Interface mutations in an antibody Fv against MKP1

The target is the protein tyrosine phosphatase MKP1 of Arabidopsis thaliana.

Target sequence: ECSKVADHIYVGGDAVAKDKSILKNNGITHILNCVGFICPEYFKSDFCYRSLWLQDSPSEDITSILYDVFDYFEDVREQSGRIFVHCCQGVSRSTSLVIAYLMWREGQSFDDAFQYVKSARGIADPNMGFACQLLQCQKRVHA

Starting Fv, with heavy chain (HC) and light chain (LC) each numbered sequentially: VH: EVQLVESGGGLVQPGRSLRLSCTASGFTFGDYAMDWVRQAPGKGLEWVAEIRSKAYQYATYYAESVKGRFTISRDDSKSIVYLQMNSLRTEDTALYYCTRERYVQYYFDYWGKGTTVTVSS VL: DIQMTQSPSSVSASVGDRVTITCRASKSIRNYLNWYQQKPGKAPKLLIYQASSLQSGVPSRFSGSGSGTDFTLTISSLQPEDFASYFCQQGINTPYTFGGGTKVEME

Predicted starting complex, target first:
């Protein structure tokens, strides 16, 4: 399922990522593939792709790439585009990046940003390591 | 000042191997993706390969024309990017540039002077 | 793969002239278009990124415009050091592809 989780940001799993009609019907222009080591860039002729290689593991460091992800989300917003962010299931990796963005962009606490994303996508569930990392970096991203 | 210095080019016969090196200085090397771009004599520019930084798990990407034959790698402790070129063909003859890439917009903001690879019998 | 077509392939011009170079993509690349200058025997040098943003240290006489498929590099008043070849490059998706180049030469 393709969920709108913020003004220009959509989230889903691999099943949506490989369905061109769902992506086009939602007006997607850009894709952030969190699992480039598993999922290919299915429709490079139709969408702008950027890929990350994130494992869904509590030990995976997501904080080192956050500002690049924010830059990409902002680039898409400034172009009036729509970005689809995906991992395998659209539960942990992709939602964690969107939560981080809302914390940075909107000044929301982790809890508020998580609840916002979860209200739009009920299966959103960052792994414990990602949640801890986002809580730990909250002061840095709010500065 | 950003500097990229390529070396390792030369004259080789088809089917042989060659390893290019690019030594970087003047910036935090470990933060950047690095690329190889080549220019055949009298021809335009052709992107060859990309290697991302440690934060991106050193992911690599290749042009179709070199996939399976060339391997890009890096040593962040020495600030060096490599291009291992195997099974060389005459169409690989070119001036090879090392470039620094600005992710997420994918532009090459600094280029070395290049090192020449000539593949002929 | 996205084909990048530049025109003209060459232009003869004099110092002080306004020079315009165009670049066309085979499909939309939005604003992911970069321009490079290459002097004979030298490496390319980035001039413009993201269609219109001027790279640090590049004189303001250089400007870029366009979006989608059609892009323009303009040199408002050609200087002696501007005689060179100019290349466009798309950065929307791999493989990154370059235009065939435009040689700006002294009349």

Nothing here rests on binding measurements, since every structure and every outcome is a prediction.

The first trial combines HC A55->S with HC Y106->H, and predicted affinity falls sharply against the starting design, the initial reference. HC A55, in CDR-H2, only grazes target S64 and I65, while HC Y106, in CDR-H3, lies against target R50. The variant cannot be placed reliably on the target, so its contacts are unknown and neither mutation can be blamed alone.

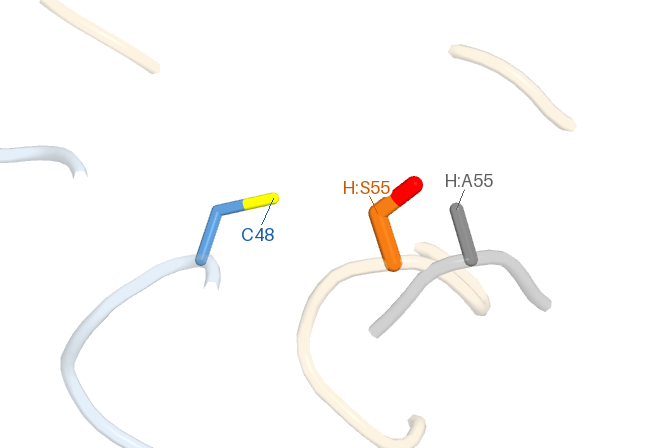
HC A55->S near target C48, with the old binder overlaid on the new pose, the old side chain gray, the new one orange and target residues blue. Here and below, any dashes link polar atoms that lie close in one sampled model; the text goes by what most predictions agree on, which may be fewer bonds.

HC A55->H, made alone, is far inferior by the score. The modelled binding mode again becomes uncertain. Although alanine makes little contact here, an imidazole ring may need more room than the target helix at S64 and I65 allows.

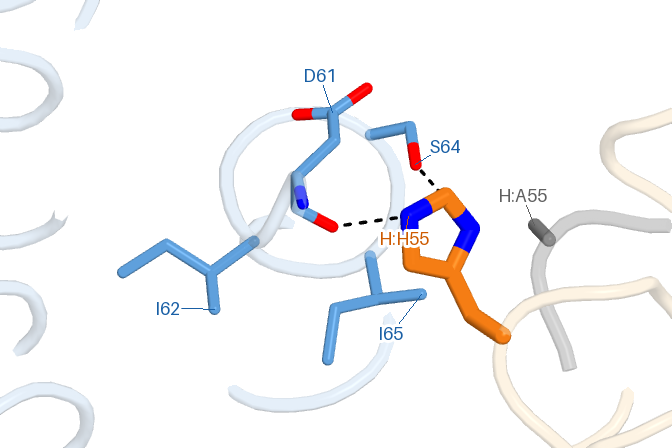
HC A55->H with target D61, I62, S64 and I65.

LC I92->R, in CDR-L3, gives a large predicted loss. The isoleucine rests against target C48, and its backbone hydrogen bonds to target R50. No dependable pose emerges for arginine, whose positive charge plausibly sits poorly so close to that of target R50.

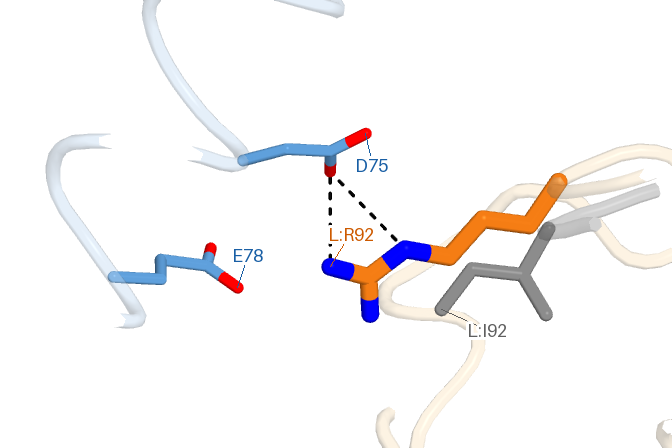
LC I92->R with target D75 and E78, the old binder overlaid on the new pose.

The variant carrying HC Y56->W and HC Y106->H is expected to be a much weaker binder. HC Y56, in CDR-H2, lies against target L52, I65 and D68 and hydrogen bonds to D68. Tryptophan is bulkier and lacks the hydroxyl, while histidine at HC 106 offers target R50 a smaller ring. Either could matter, and the new complex is too uncertain to separate them.

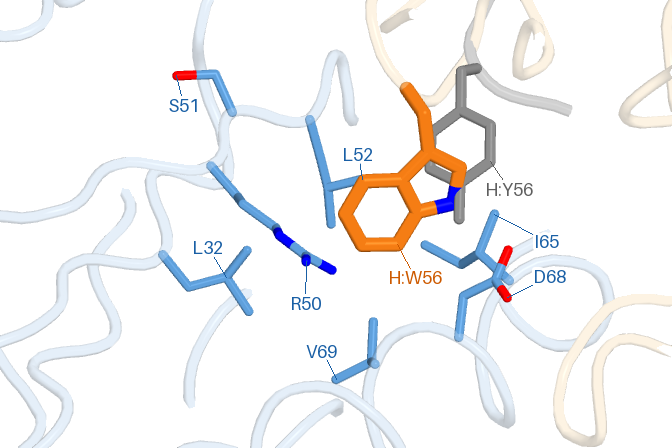
HC Y56->W among target residues including L52, I65 and D68.

With LC Q50->K, in CDR-L2, predicted affinity rises. The glutamine hydrogen bonds to D75 on a target helix, and the lysine forms a salt bridge with the same residue. Pairing this carboxylate with a positive charge instead of a neutral amide probably explains the gain. This variant becomes the reference.

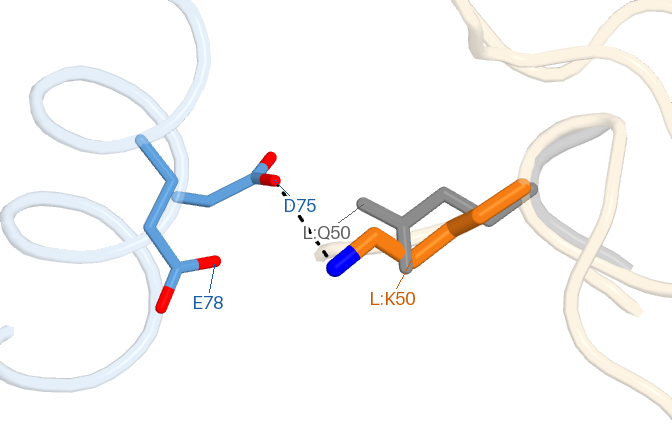
LC Q50->K with target D75 and E78.

The next trial joins LC Y32->Q, LC I92->D and LC N93->I, and is far inferior by the score. In the reference, LC Y32 of CDR-L1 hydrogen bonds to target H30, D75 and Q79, and both it and LC I92 touch target C48. LC N93 hydrogen bonds to the target backbone at K44, F47 and Y49, which an isoleucine side chain cannot do. Polar and nonpolar contacts are thus put at risk together, but without a trustworthy pose their shares remain unresolved.

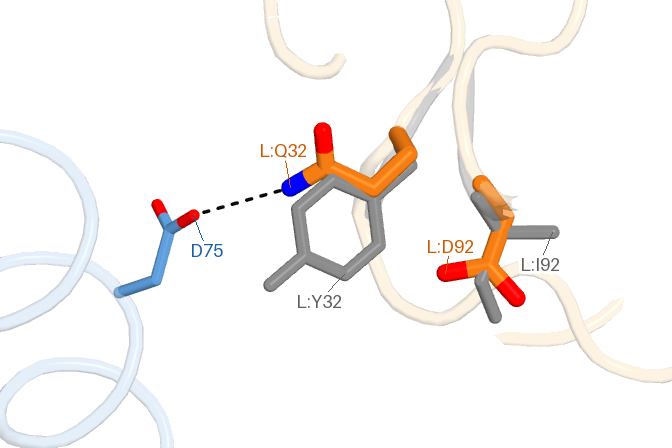
LC Y32->Q and LC I92->D with target D75, the old binder overlaid on the new pose.

Together, HC Q57->H, LC K27->Q and LC I92->Y yield a predicted gain. At HC 57, in CDR-H2, glutamine simply leans on target W53; histidine keeps that contact, reaches target E60, and hydrogen bonds to both E60 and the W53 backbone. At LC 27, in CDR-L1, packing against target S45 gives way to a hydrogen bond with its backbone. LC Y92 retains the isoleucine's contacts while also covering target F47 and hydrogen bonding to the backbone of target C48. Rings that both pack and hydrogen bond appear to suit these sites, although no single mutation can take the credit. All three pass into the new reference.

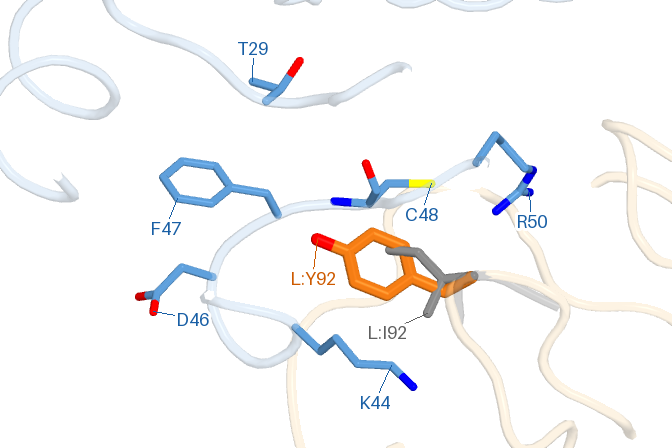
LC I92->Y among target residues including F47, C48 and R50.

Pairing HC H57->Q with LC Q50's successor mutation, LC K50->A, is expected to hurt greatly. It removes the histidine that engages target W53 and E60 and the lysine that pairs with target D75, and the Fv no longer has a well-defined placement. Earlier references accommodate HC Q57, which casts suspicion on the alanine, but the trial does not isolate it.

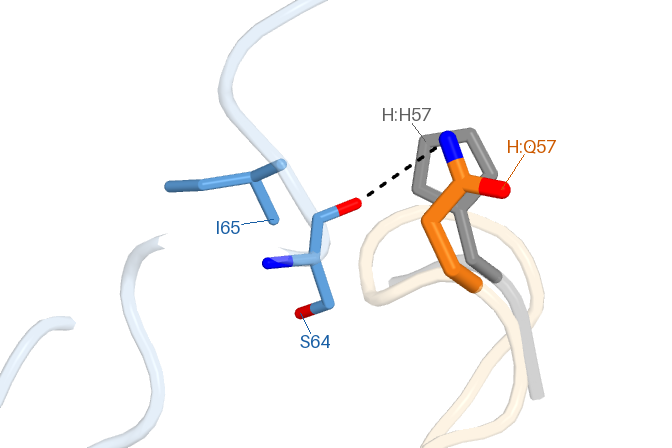
HC H57->Q with target S64 and I65, the old binder overlaid on the new pose.

When HC H57->Q comes with HC Y106->D, predicted affinity again falls steeply. Besides the histidine, the variant gives up the aromatic ring against target R50, and its pose is unreliable. Aspartate could in principle pair with arginine, but may be too short to stand in for tyrosine here.

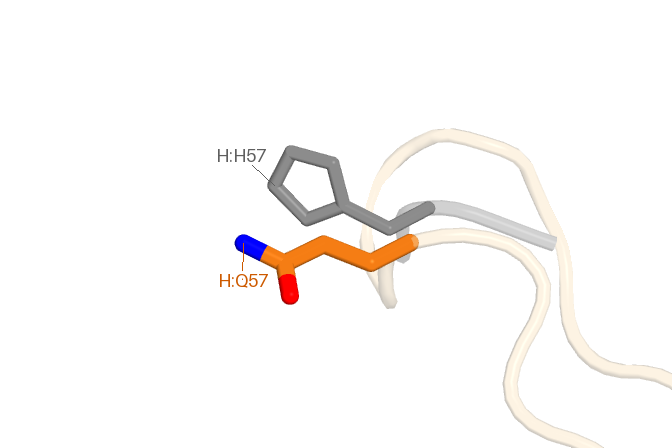
HC H57->Q, the old binder overlaid on the new pose.

LC R30->H, in CDR-L1, is inferior by the score. The arginine stretches along target T29, H30 and Q79 and hydrogen bonds to both the side chain and the backbone of Q79, whereas histidine touches only T29. LC N31 picks up contacts with target Q79, and LC Y92 gains a hydrogen bond to the target F47 backbone, but LC Y32 stops packing against target D75. The additions apparently do not make up for the arginine's reach.

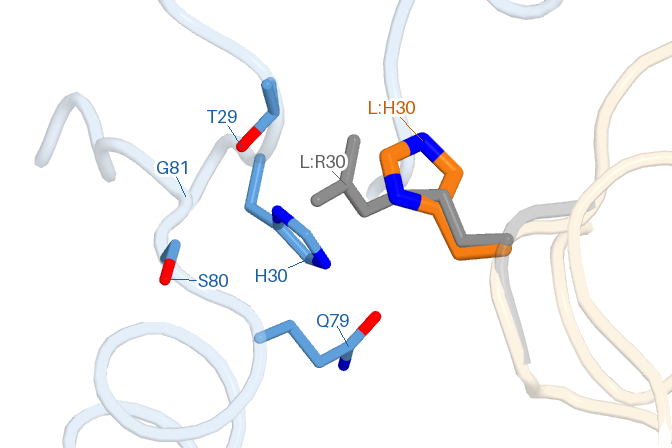
LC R30->H with target T29, H30, Q79, S80 and G81.

HC V104->F, in CDR-H3, is superior by the score. Valine contacts target D68 and Y72, and its backbone hydrogen bonds to target R50. Phenylalanine preserves these interactions and extends its packing to target R50, L52 and V69, suggesting that it better fills a partly hydrophobic space between strand and helix. The gain comes even though HC Y103 loses its hydrogen bond to the target S51 backbone and LC Y32 its packing against target D75. The mutation is carried into the reference.

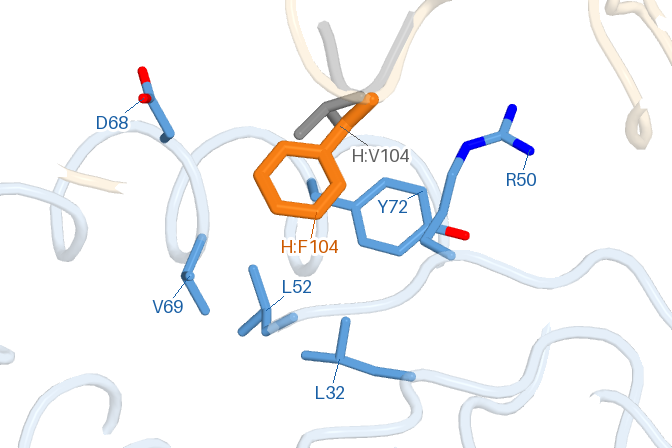
HC V104->F with target L32, R50, L52, D68, V69 and Y72.

HC R52->L, in CDR-H2, is expected to produce a weaker binder. Arginine hydrogen bonds to the backbone of target S51, while the shorter, nonpolar leucine finds no lasting contact. HC Y103 regains its bond to that backbone and HC R102 forms salt bridges with target D68 and D71, but the hydrogen bonds from framework residue HC Y61 to target W53 and from LC Q27 to target S45 disappear. New salt bridges elsewhere seem insufficient to offset these losses.

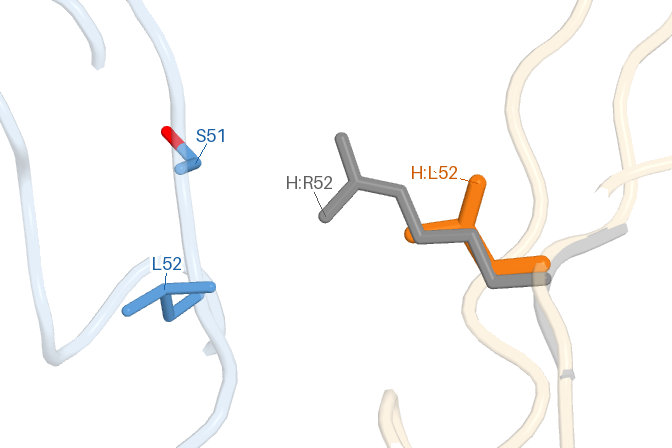
HC R52->L with target S51 and L52.

LC Y32->N brings a predicted loss. Tyrosine hydrogen bonds to target H30, D75 and Q79 and sets its ring against target H30, C48 and Q79; asparagine merely brushes target C48 and R50. Further away, HC Y56 stops packing against target D68, and the hydrogen bonds of HC Y61 and LC Q27 are lost. A small amide probably cannot span this site, despite its ability to hydrogen bond.

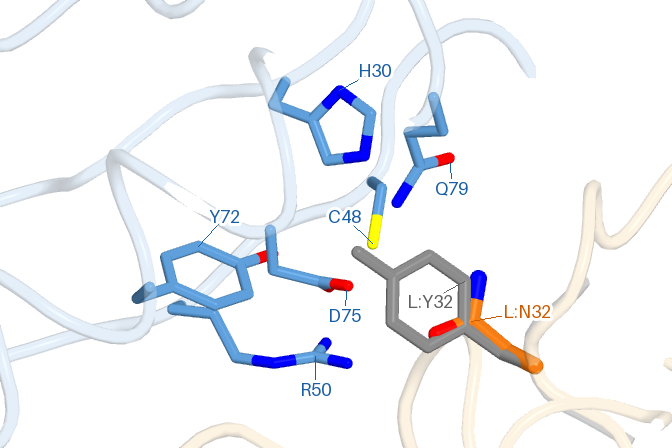
LC Y32->N with target H30, C48, R50, Y72, D75 and Q79.

HC A59->V, in CDR-H2, leaves predicted affinity essentially unchanged. Both side chains rest on target W53, although HC Y61 loses its hydrogen bond to that residue in the variant. The added bulk seems tolerated without benefit, and the reference keeps alanine.

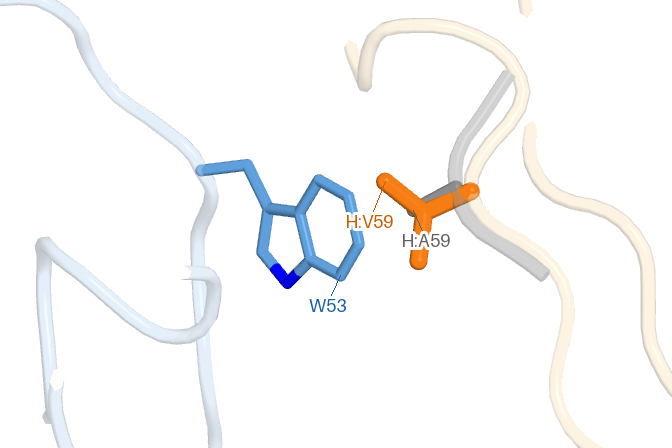
HC A59->V beside target W53.

The best design overall carries HC Q57->H, HC V104->F, LC K27->Q, LC Q50->K and LC I92->Y. Its interface is modelled with confidence, and it is expected to be a much stronger binder than the starting Fv.

Final sequence: VH: EVQLVESGGGLVQPGRSLRLSCTASGFTFGDYAMDWVRQAPGKGLEWVAEIRSKAYHYATYYAESVKGRFTISRDDSKSIVYLQMNSLRTEDTALYYCTRERYFQYYFDYWGKGTTVTVSS VL: DIQMTQSPSSVSASVGDRVTITCRASQSIRNYLNWYQQKPGKAPKLLIYKASSLQSGVPSRFSGSGSGTDFTLTISSLQPEDFASYFCQQGYNTPYTFGGGTKVEME

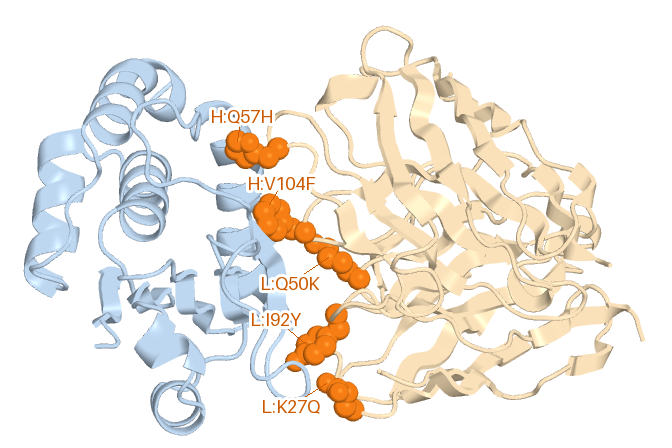
The whole final complex, with the target pale blue, the binder pale orange and the side chains that differ from the start as orange spheres.

Against this face of MKP1, the predictions favor aromatic packing supported by well-placed polar groups. On the heavy chain, they favor phenylalanine at HC 104 for the space lined by target L52, V69 and Y72, and arginine at HC 52 to reach the target S51 backbone. On the light chain, they favor lysine at LC 50 opposite target D75, with tyrosine at LC 32 and arginine at LC 30 to engage target H30 and Q79. HC H57, LC Q27 and LC Y92 are favored as a group, adding hydrogen bonds to the target backbone. HC Y56, HC Y106 and LC N93 also appear worth keeping, though they are changed only alongside other positions, and LC G91 and LC T94 supply untested hydrogen bonds to target R50 and K44. HC 59 accepts either alanine or valine.

The predictions disfavor a bulky ring at HC 55, a charged side chain at LC 92 (most clearly arginine), and shorter replacements at HC 52, LC 30 or LC 32 that give up direct hydrogen bonds to the target.